# Fitting a nanobody to the helices of a DUF2007 protein

The site on this DUF2007 domain-containing protein, from a candidate division WOR-3 bacterium, mixes greasy side chains with small hydroxyls and charged groups, mostly on helices. A binder has to cover the hydrophobic surface without stranding the polar groups beside it. Every structure here, and every gain, loss or neutral effect, is a computational estimate rather than a measurement.

Target: MALKVLYKPKSEIEAITIQSFLESIGIKAFIRSYDLPYFDGIAKMMKAHWGEILVAEEDFEKANEFLKEFLSEKND

Starting nanobody: QVQLQESGGGLVQPGGSLRLSCAASGLTSSTVAIGWFRQAPGKEREFVAMILRRSGGTDYADSVKGRFTISRDNGKNTVYLQMDSLKPEDTAVYYCAAIRFFRDSYGNLLLFRSWGQGTQVTVSS

Backbone model:
């Protein structure tokens, strides 16, 4: 099974939230955090993201369509 | 508050059709999708179909593709599920759901799901 990075969340809470949604609609999602024990506060501040959310390649376009709807369209 | 009211369930023979309705009120701009899930006795609630609010894009569980169609009413907050070629394995309580994503002041993404009370669909001879 080939995995593809779908999204790079800013926090663990964001990662779990997106994973939970995708799994509720039948898309298996995997979370990979960057190694936190080796980072100090300054190093963490310079990282843009907490980690990665990955999905199977065959699920990528569908999962990405859903994320585009809710991540980039919240301007009122 | 988001409120969802399902209707249209009932008893039907295999091969028959039903149309479910979900009347939604209290939807906000953070509501990104409305969809249908179902739960058969002794099973977990499973995804059936979803329609995105802005784009109108749809998605279906593999088990219902080609048989079920999700749609929405222009000018009303009503979402429909047309169920054709029904099988005994479609027997379940069908729930309408509104999916909300909200970003808090710290930038964290929060997910809220609002559920209706469900409508029973029974496919039996």
């Amino acid at each position: 099974m080939a995995l593809k990075v779908l999204y790079k969340p800013k926090s663990e809470i964001e990662a779990i939230t997106i994973q939970s949604f995708l799994e509720s609609i039948g898309i298996k999602a995997f979370i990979r955090s960057y190694d936190l024990p080796y980072f100090d506060g300054i190093a963490k501040m310079m990282k843009a993201h907490w980690g990665e959310i990955l999905v199977a390649e065959e699920d990528f376009e569908k999962a990405n369509e859903f994320l585009k709807e809710f991540l980039s369209e919240k301007n009122d | 508050q988001v409120q969802l009211q399902e209707s249209g369930g009932g008893l039907v023979q295999p091969g028959g059709s039903l149309r479910l309705s979900c009347a939604a009120s209290g939807l906000t701009s953070s509501t990104v999708a409305i969809g249908w899930f179902r739960q058969a006795p002794g099973k977990e609630r499973e995804f059936v179909a979803m329609i995105l609010r802005r784009s109108g894009g749809t998605d279906y569980a593999d088990s219902v593709k080609g048989r079920f169609t999700i749609s929405r009413d222009n000018g009303k907050n009503t979402v429909y599920l047309q169920m054709d070629s029904l099988k005994p394995e479609d027997t379940a309580v069908y729930y309408c759901a509104a999916i909300r994503f909200f970003r808090d002041s710290y930038g964290n993404l929060l997910l809220f799901r609002s559920w209706g009370q469900g409508t029973q669909v029974t496919v039996s001879s």

Numbering is sequential along each chain and follows no antibody scheme. Each trial makes substitutions in the working design, the best nanobody so far, and is compared with it.

## 1. V32K+L111Y

Together, V32K in CDR1 and L111Y in CDR3 are predicted to be advantageous. The starting nanobody has no reliable binding mode, but now K32 lies against target F70, while Y111 covers target T17, S20 and F21 and hydrogen-bonds to S20. Tyrosine plausibly suits this mixed patch by offering both a ring and a hydroxyl, though neither substitution is tested alone. Both enter the working design.

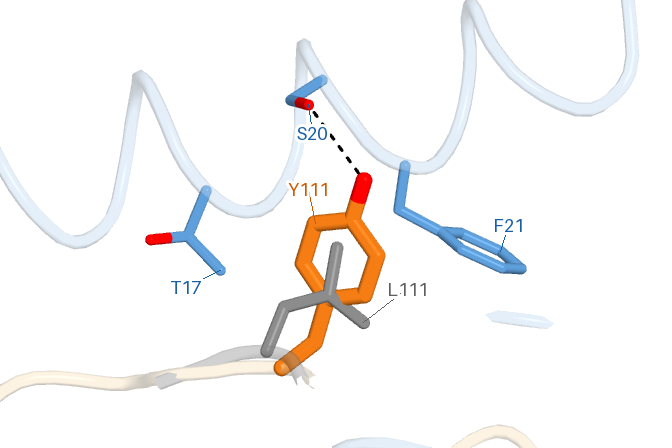
L111Y, with the old side chain gray, the new one orange, and target T17, S20 and F21 blue. Dashes in these pictures mark polar contacts in a single prediction; the text follows the consensus of the predictions, so the two can differ.

## 2. S30W+S55I

S30W in CDR1 with S55I in CDR2 is predicted to be tolerated. Position 30 stays largely clear of the target with either residue. I55 trades serine's hydrogen bonds to target E69 for packing against target E65. Binder R54 gains a salt bridge to E69, which may offset hydrogen bonds lost along the loop. Neither substitution is kept.

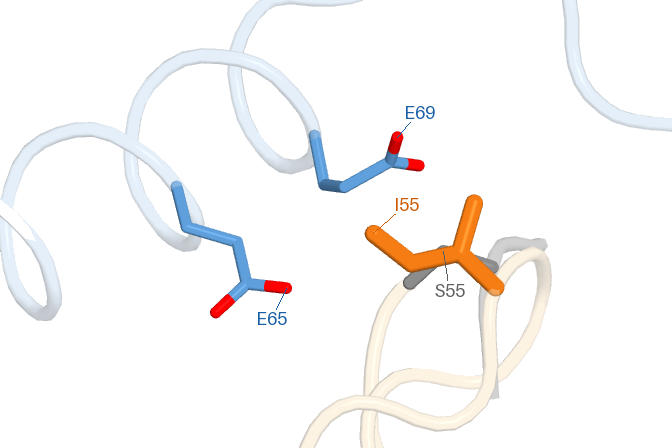
S55I beside target E65 and E69.

## 3. S29H

The prediction for S29H, in CDR1, is neutral. Serine only grazes target D76, and histidine only grazes target K74, so the substitution seems to add little. S29 stays.

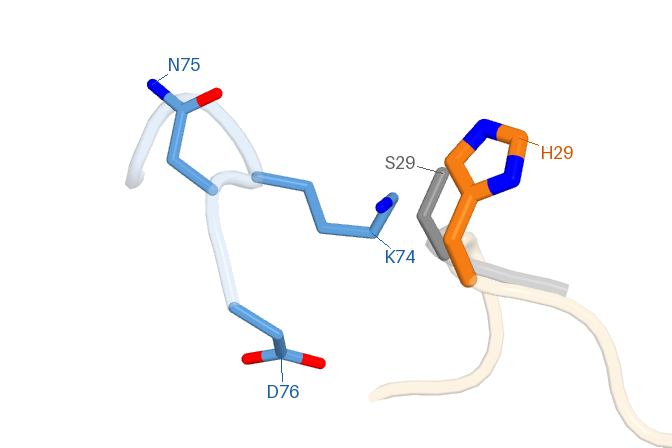
S29H near target K74, N75 and D76.

## 4. D59E

Lengthening this CDR2 acid is predicted to be tolerated, without benefit. D59 rests against target K62 and F66, whereas E59 keeps only F66. The charge is the same and the extra reach finds no new partner, so the working design is unchanged.

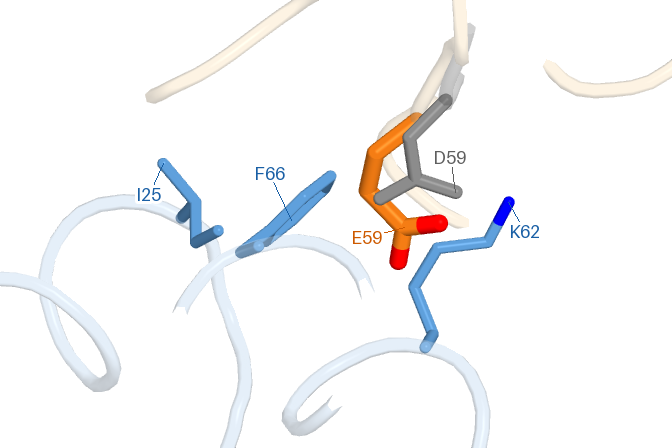
D59E with target I25, K62 and F66.

## 5. S29L

Leucine at CDR1 position 29 is predicted to be damaging, and the nanobody no longer docks convincingly. Serine's faint contact with target D76 does not explain this, especially as histidine was tolerated. Leucine is discarded.

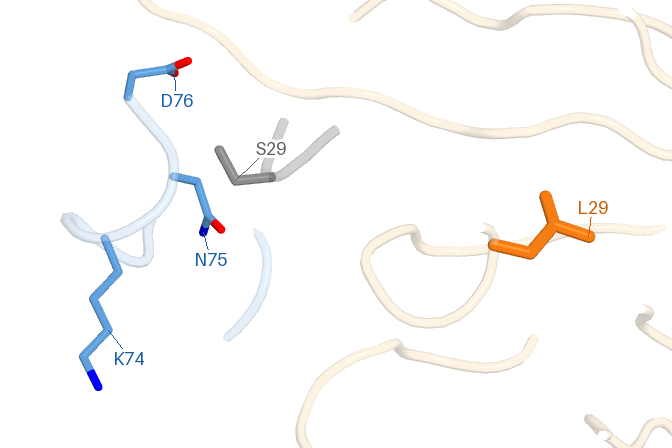
S29L overlaid on the earlier design's pose, near target K74, N75 and D76.

## 6. D59R

Reversing the charge at CDR2 position 59 is predicted to be advantageous. Where aspartate touched target K62 and F66, arginine packs against target I25, I27 and F66 and hydrogen-bonds to the backbone of I25 and G26. Its long stem can cover hydrophobic surface while its tip donates to backbone carbonyls, which neither acid can do, and this probably explains the gain. Binder R54 also forms a salt bridge with target D76. R59 is carried forward.

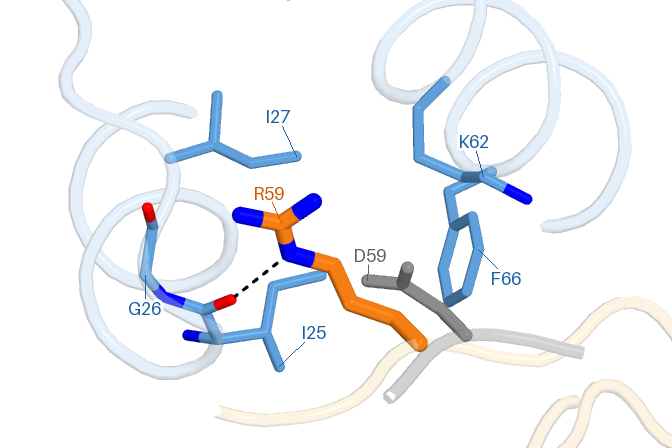
D59R among target I25, G26, I27, K62 and F66.

## 7. S29H+R113Y

Pairing S29H in CDR1 with R113Y in CDR3 is predicted to be advantageous. H29 meets target N75, where serine had no lasting contact. Y113 packs against and hydrogen-bonds to target S24, which arginine only brushed. Binder A33 and I99 also reach target F70. The earlier neutral result for S29H points toward the tyrosine, but that trial lacked R59, so the credit remains uncertain. Both are kept.

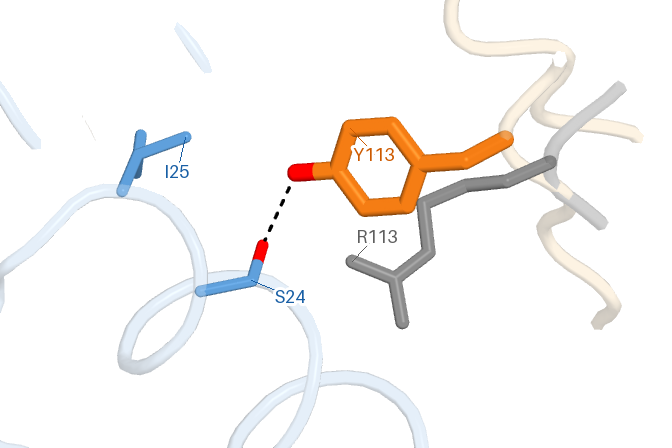
R113Y beside target S24 and I25.

## 8. H29Y+M50I

H29Y in CDR1 plus M50I in CDR2 is predicted to make little difference. Y29 merely skims target E73 and N75, loosening histidine's contact. The shorter, branched I50 retains target F66 but loses target I25. A new backbone hydrogen bond between binder L109 and target T17 may compensate. H29 and M50 stay.

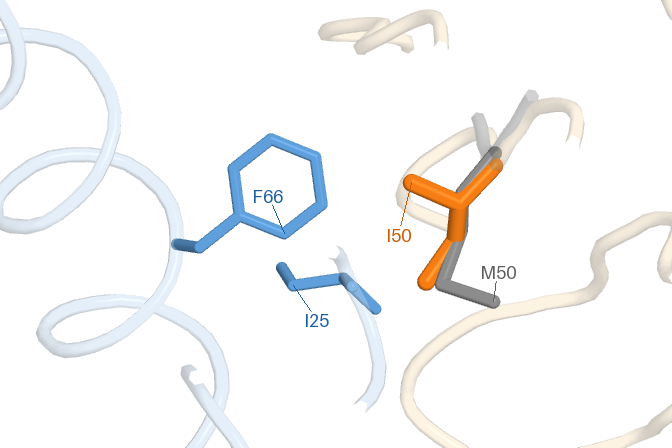
M50I with target I25 and F66.

## 9. S55N+T58G

These CDR2 substitutions are predicted to be severely damaging, leaving no dependable model of the complex. S55 had hydrogen-bonded to target E69 through both backbone and side chain, and the T58 backbone to target K62. Asparagine changes the polar geometry and glycine adds flexibility, so either could unsettle the loop. The pair is dropped.

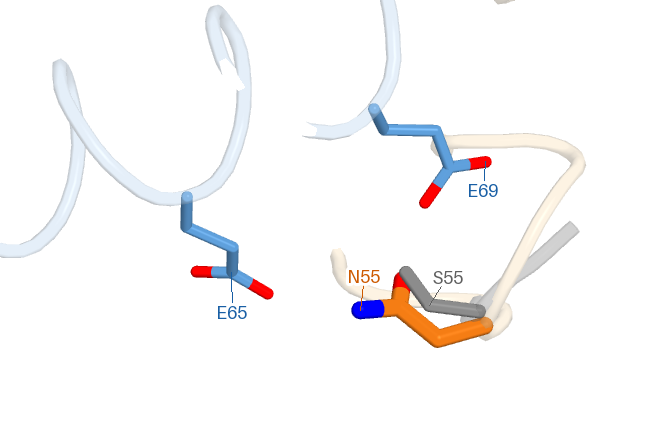
S55N overlaid on the earlier design's pose, beside target E65 and E69.

## 10. L52D+T58I

For L52D with T58I, both in CDR2, the predicted damage is large, and no reliable pose remains. L52 had nestled among target E65, F66, E69 and F70. Aspartate would put a negative charge between two glutamates and strip hydrophobic cover from two rings. That is a likely cause, but I58 could also disturb the backbone bond to target K62. Neither is retained.

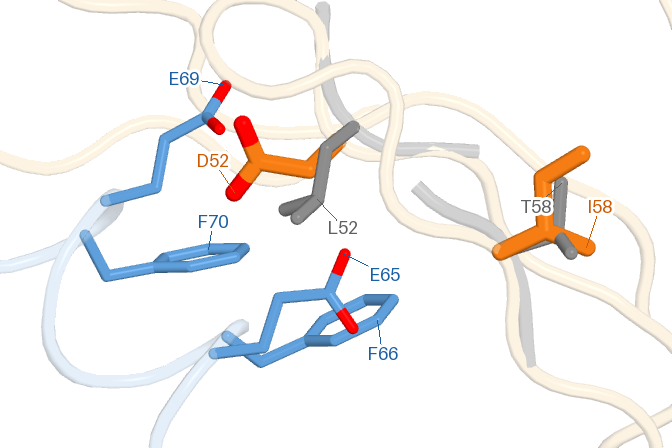
L52D+T58I overlaid on the earlier design's pose, with target E65, F66, E69 and F70.

## 11. T58V

On its own, T58V in CDR2 is predicted to be tolerated. Valine has nearly threonine's shape and preserves the backbone hydrogen bond to target K62, suggesting that the hydroxyl is dispensable. With no gain, T58 stays.

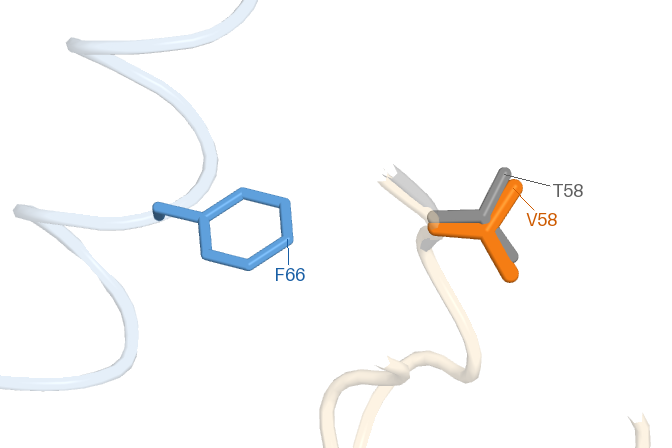
T58V near target F66.

## 12. A33I

Enlarging this CDR1 alanine is predicted to be highly damaging. A33 touches target F70, whereas I33 contacts target F21 instead. Binder K32 loses its hydrogen bond to the target S72 backbone, and binder R59 leaves target I25. The extra bulk probably pushes a close-fitting interface out of register, so alanine remains.

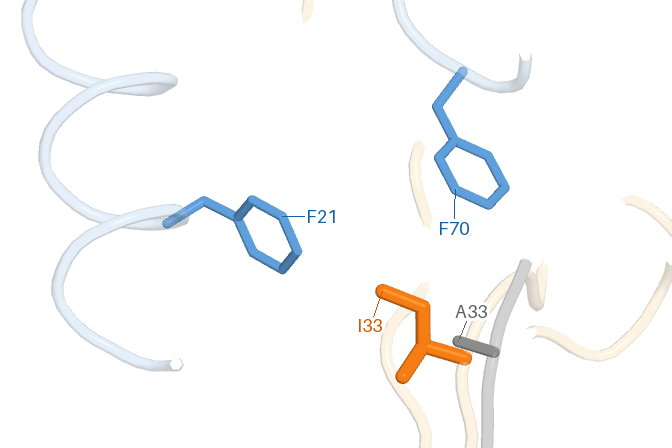
A33I with target F21 and F70.

## 13. R53N+Y111S

R53N in CDR2 combined with Y111S in CDR3 is predicted to be strongly damaging. R53 had only light contact with target E69, and N53 has none that persists. S111 hydrogen-bonds to target E14 but gives up tyrosine's hold on target T17, S20 and F21. Losing the ring seems the likelier cause, although removing a positive charge near E69 may contribute. Both are rejected.

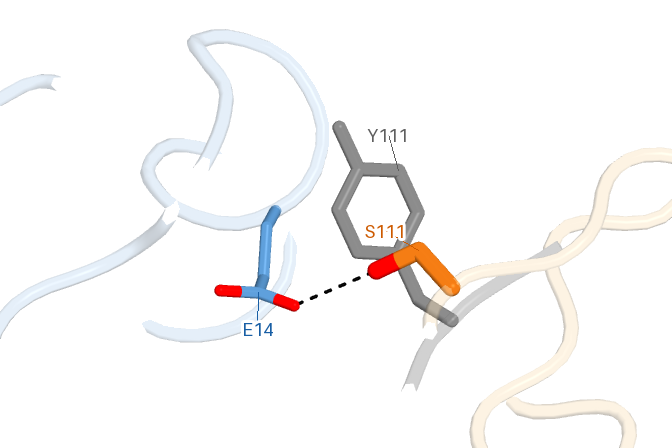
Y111S near target E14, with the old binder overlaid on the new pose.

## 14. S55A

Alanine at CDR2 position 55 is predicted to be severely damaging, with no credible docking left. It removes only the hydroxyl that bonds to target E69, suggesting that this group matters here, although isoleucine was tolerated in an earlier design alongside S30W. S55 is retained.

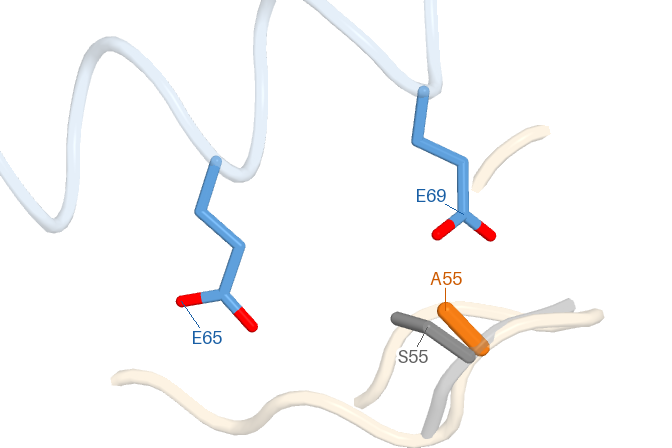
S55A overlaid on the earlier design's pose, beside target E65 and E69.

## 15. S55T

Threonine at the same position is also predicted to be very damaging, and the pose becomes uncertain. A hydroxyl alone evidently cannot reproduce serine's bonds to target E69. Simple crowding is a doubtful explanation, given the isoleucine result. Serine stays.

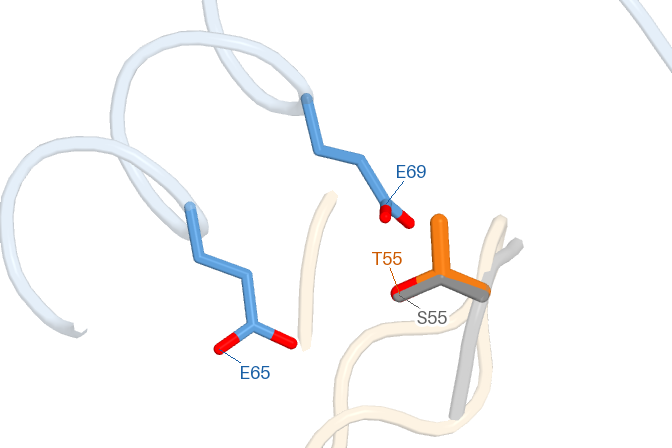
S55T overlaid on the earlier design's pose, with target E65 and E69.

## 16. S55E

Heavy damage is predicted for S55E, which likewise yields no trustworthy pose. It replaces a hydrogen-bond donor to target E69 with a carboxylate that E65 and E69 would be expected to repel. Charge cannot account for the alanine and threonine results, however, so this CDR2 loop may depend on serine's exact geometry in its present setting. The substitution is dropped.

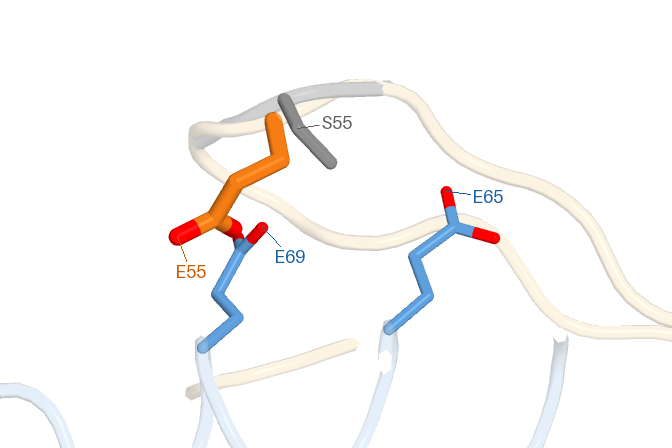
S55E overlaid on the earlier design's pose, near target E65 and E69.

## 17. F101P

Proline at CDR3 position 101 is predicted to be advantageous. F101 contacts target F21, F70 and L71, while P101 keeps only F70, and binder A33 and L52 lose their contact with that ring. However, binder L109 now packs against F70 and forms a backbone hydrogen bond to target T17, and binder N108 reaches target I13. The smaller, more rigid residue may let CDR3 settle better along the helix. P101 is kept.

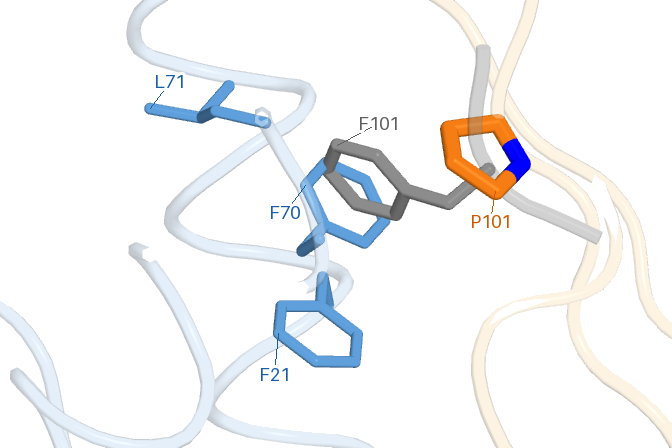
F101P with target F21, F70 and L71.

## What this target wants from a binder

The best design carries S29H+V32K+D59R+F101P+L111Y+R113Y. It has a confidently modelled interface and is predicted to bind far better than the starting nanobody.

Final nanobody: QVQLQESGGGLVQPGGSLRLSCAASGLTHSTKAIGWFRQAPGKEREFVAMILRRSGGTRYADSVKGRFTISRDNGKNTVYLQMDSLKPEDTAVYYCAAIRPFRDSYGNLLYFYSWGQGTQVTVSS

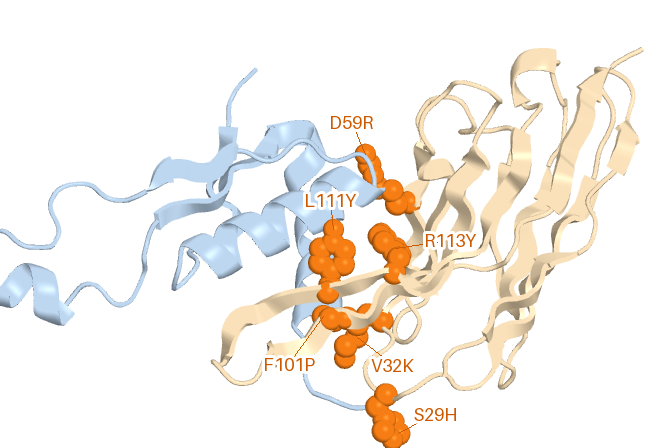
The final complex, with the target pale blue, the binder pale orange, and side chains that differ from the start as orange spheres.

The predictions favor hydrophobic cover for target F21, I25, F66 and F70, supplied by binder F47, M50, L52, I99, L109 and the stem of K32. Around it, they favor side chains that both pack and hydrogen-bond: tyrosines at 111 and 113 for target S20 and S24, and arginine at 59 for the backbone of target I25 and G26. CDR2 does best with serine at 55 facing target E69 and its backbone bonds to E69 and target K62 intact. In CDR3, compact proline is preferred to phenylalanine at 101.

The same predictions argue against bulk at binder position 33, leucine at 29, and acids facing target E65 and E69. They also discourage shrinking Y111, though that was tested only in a pair. Even a conservative substitution at S55 is risky.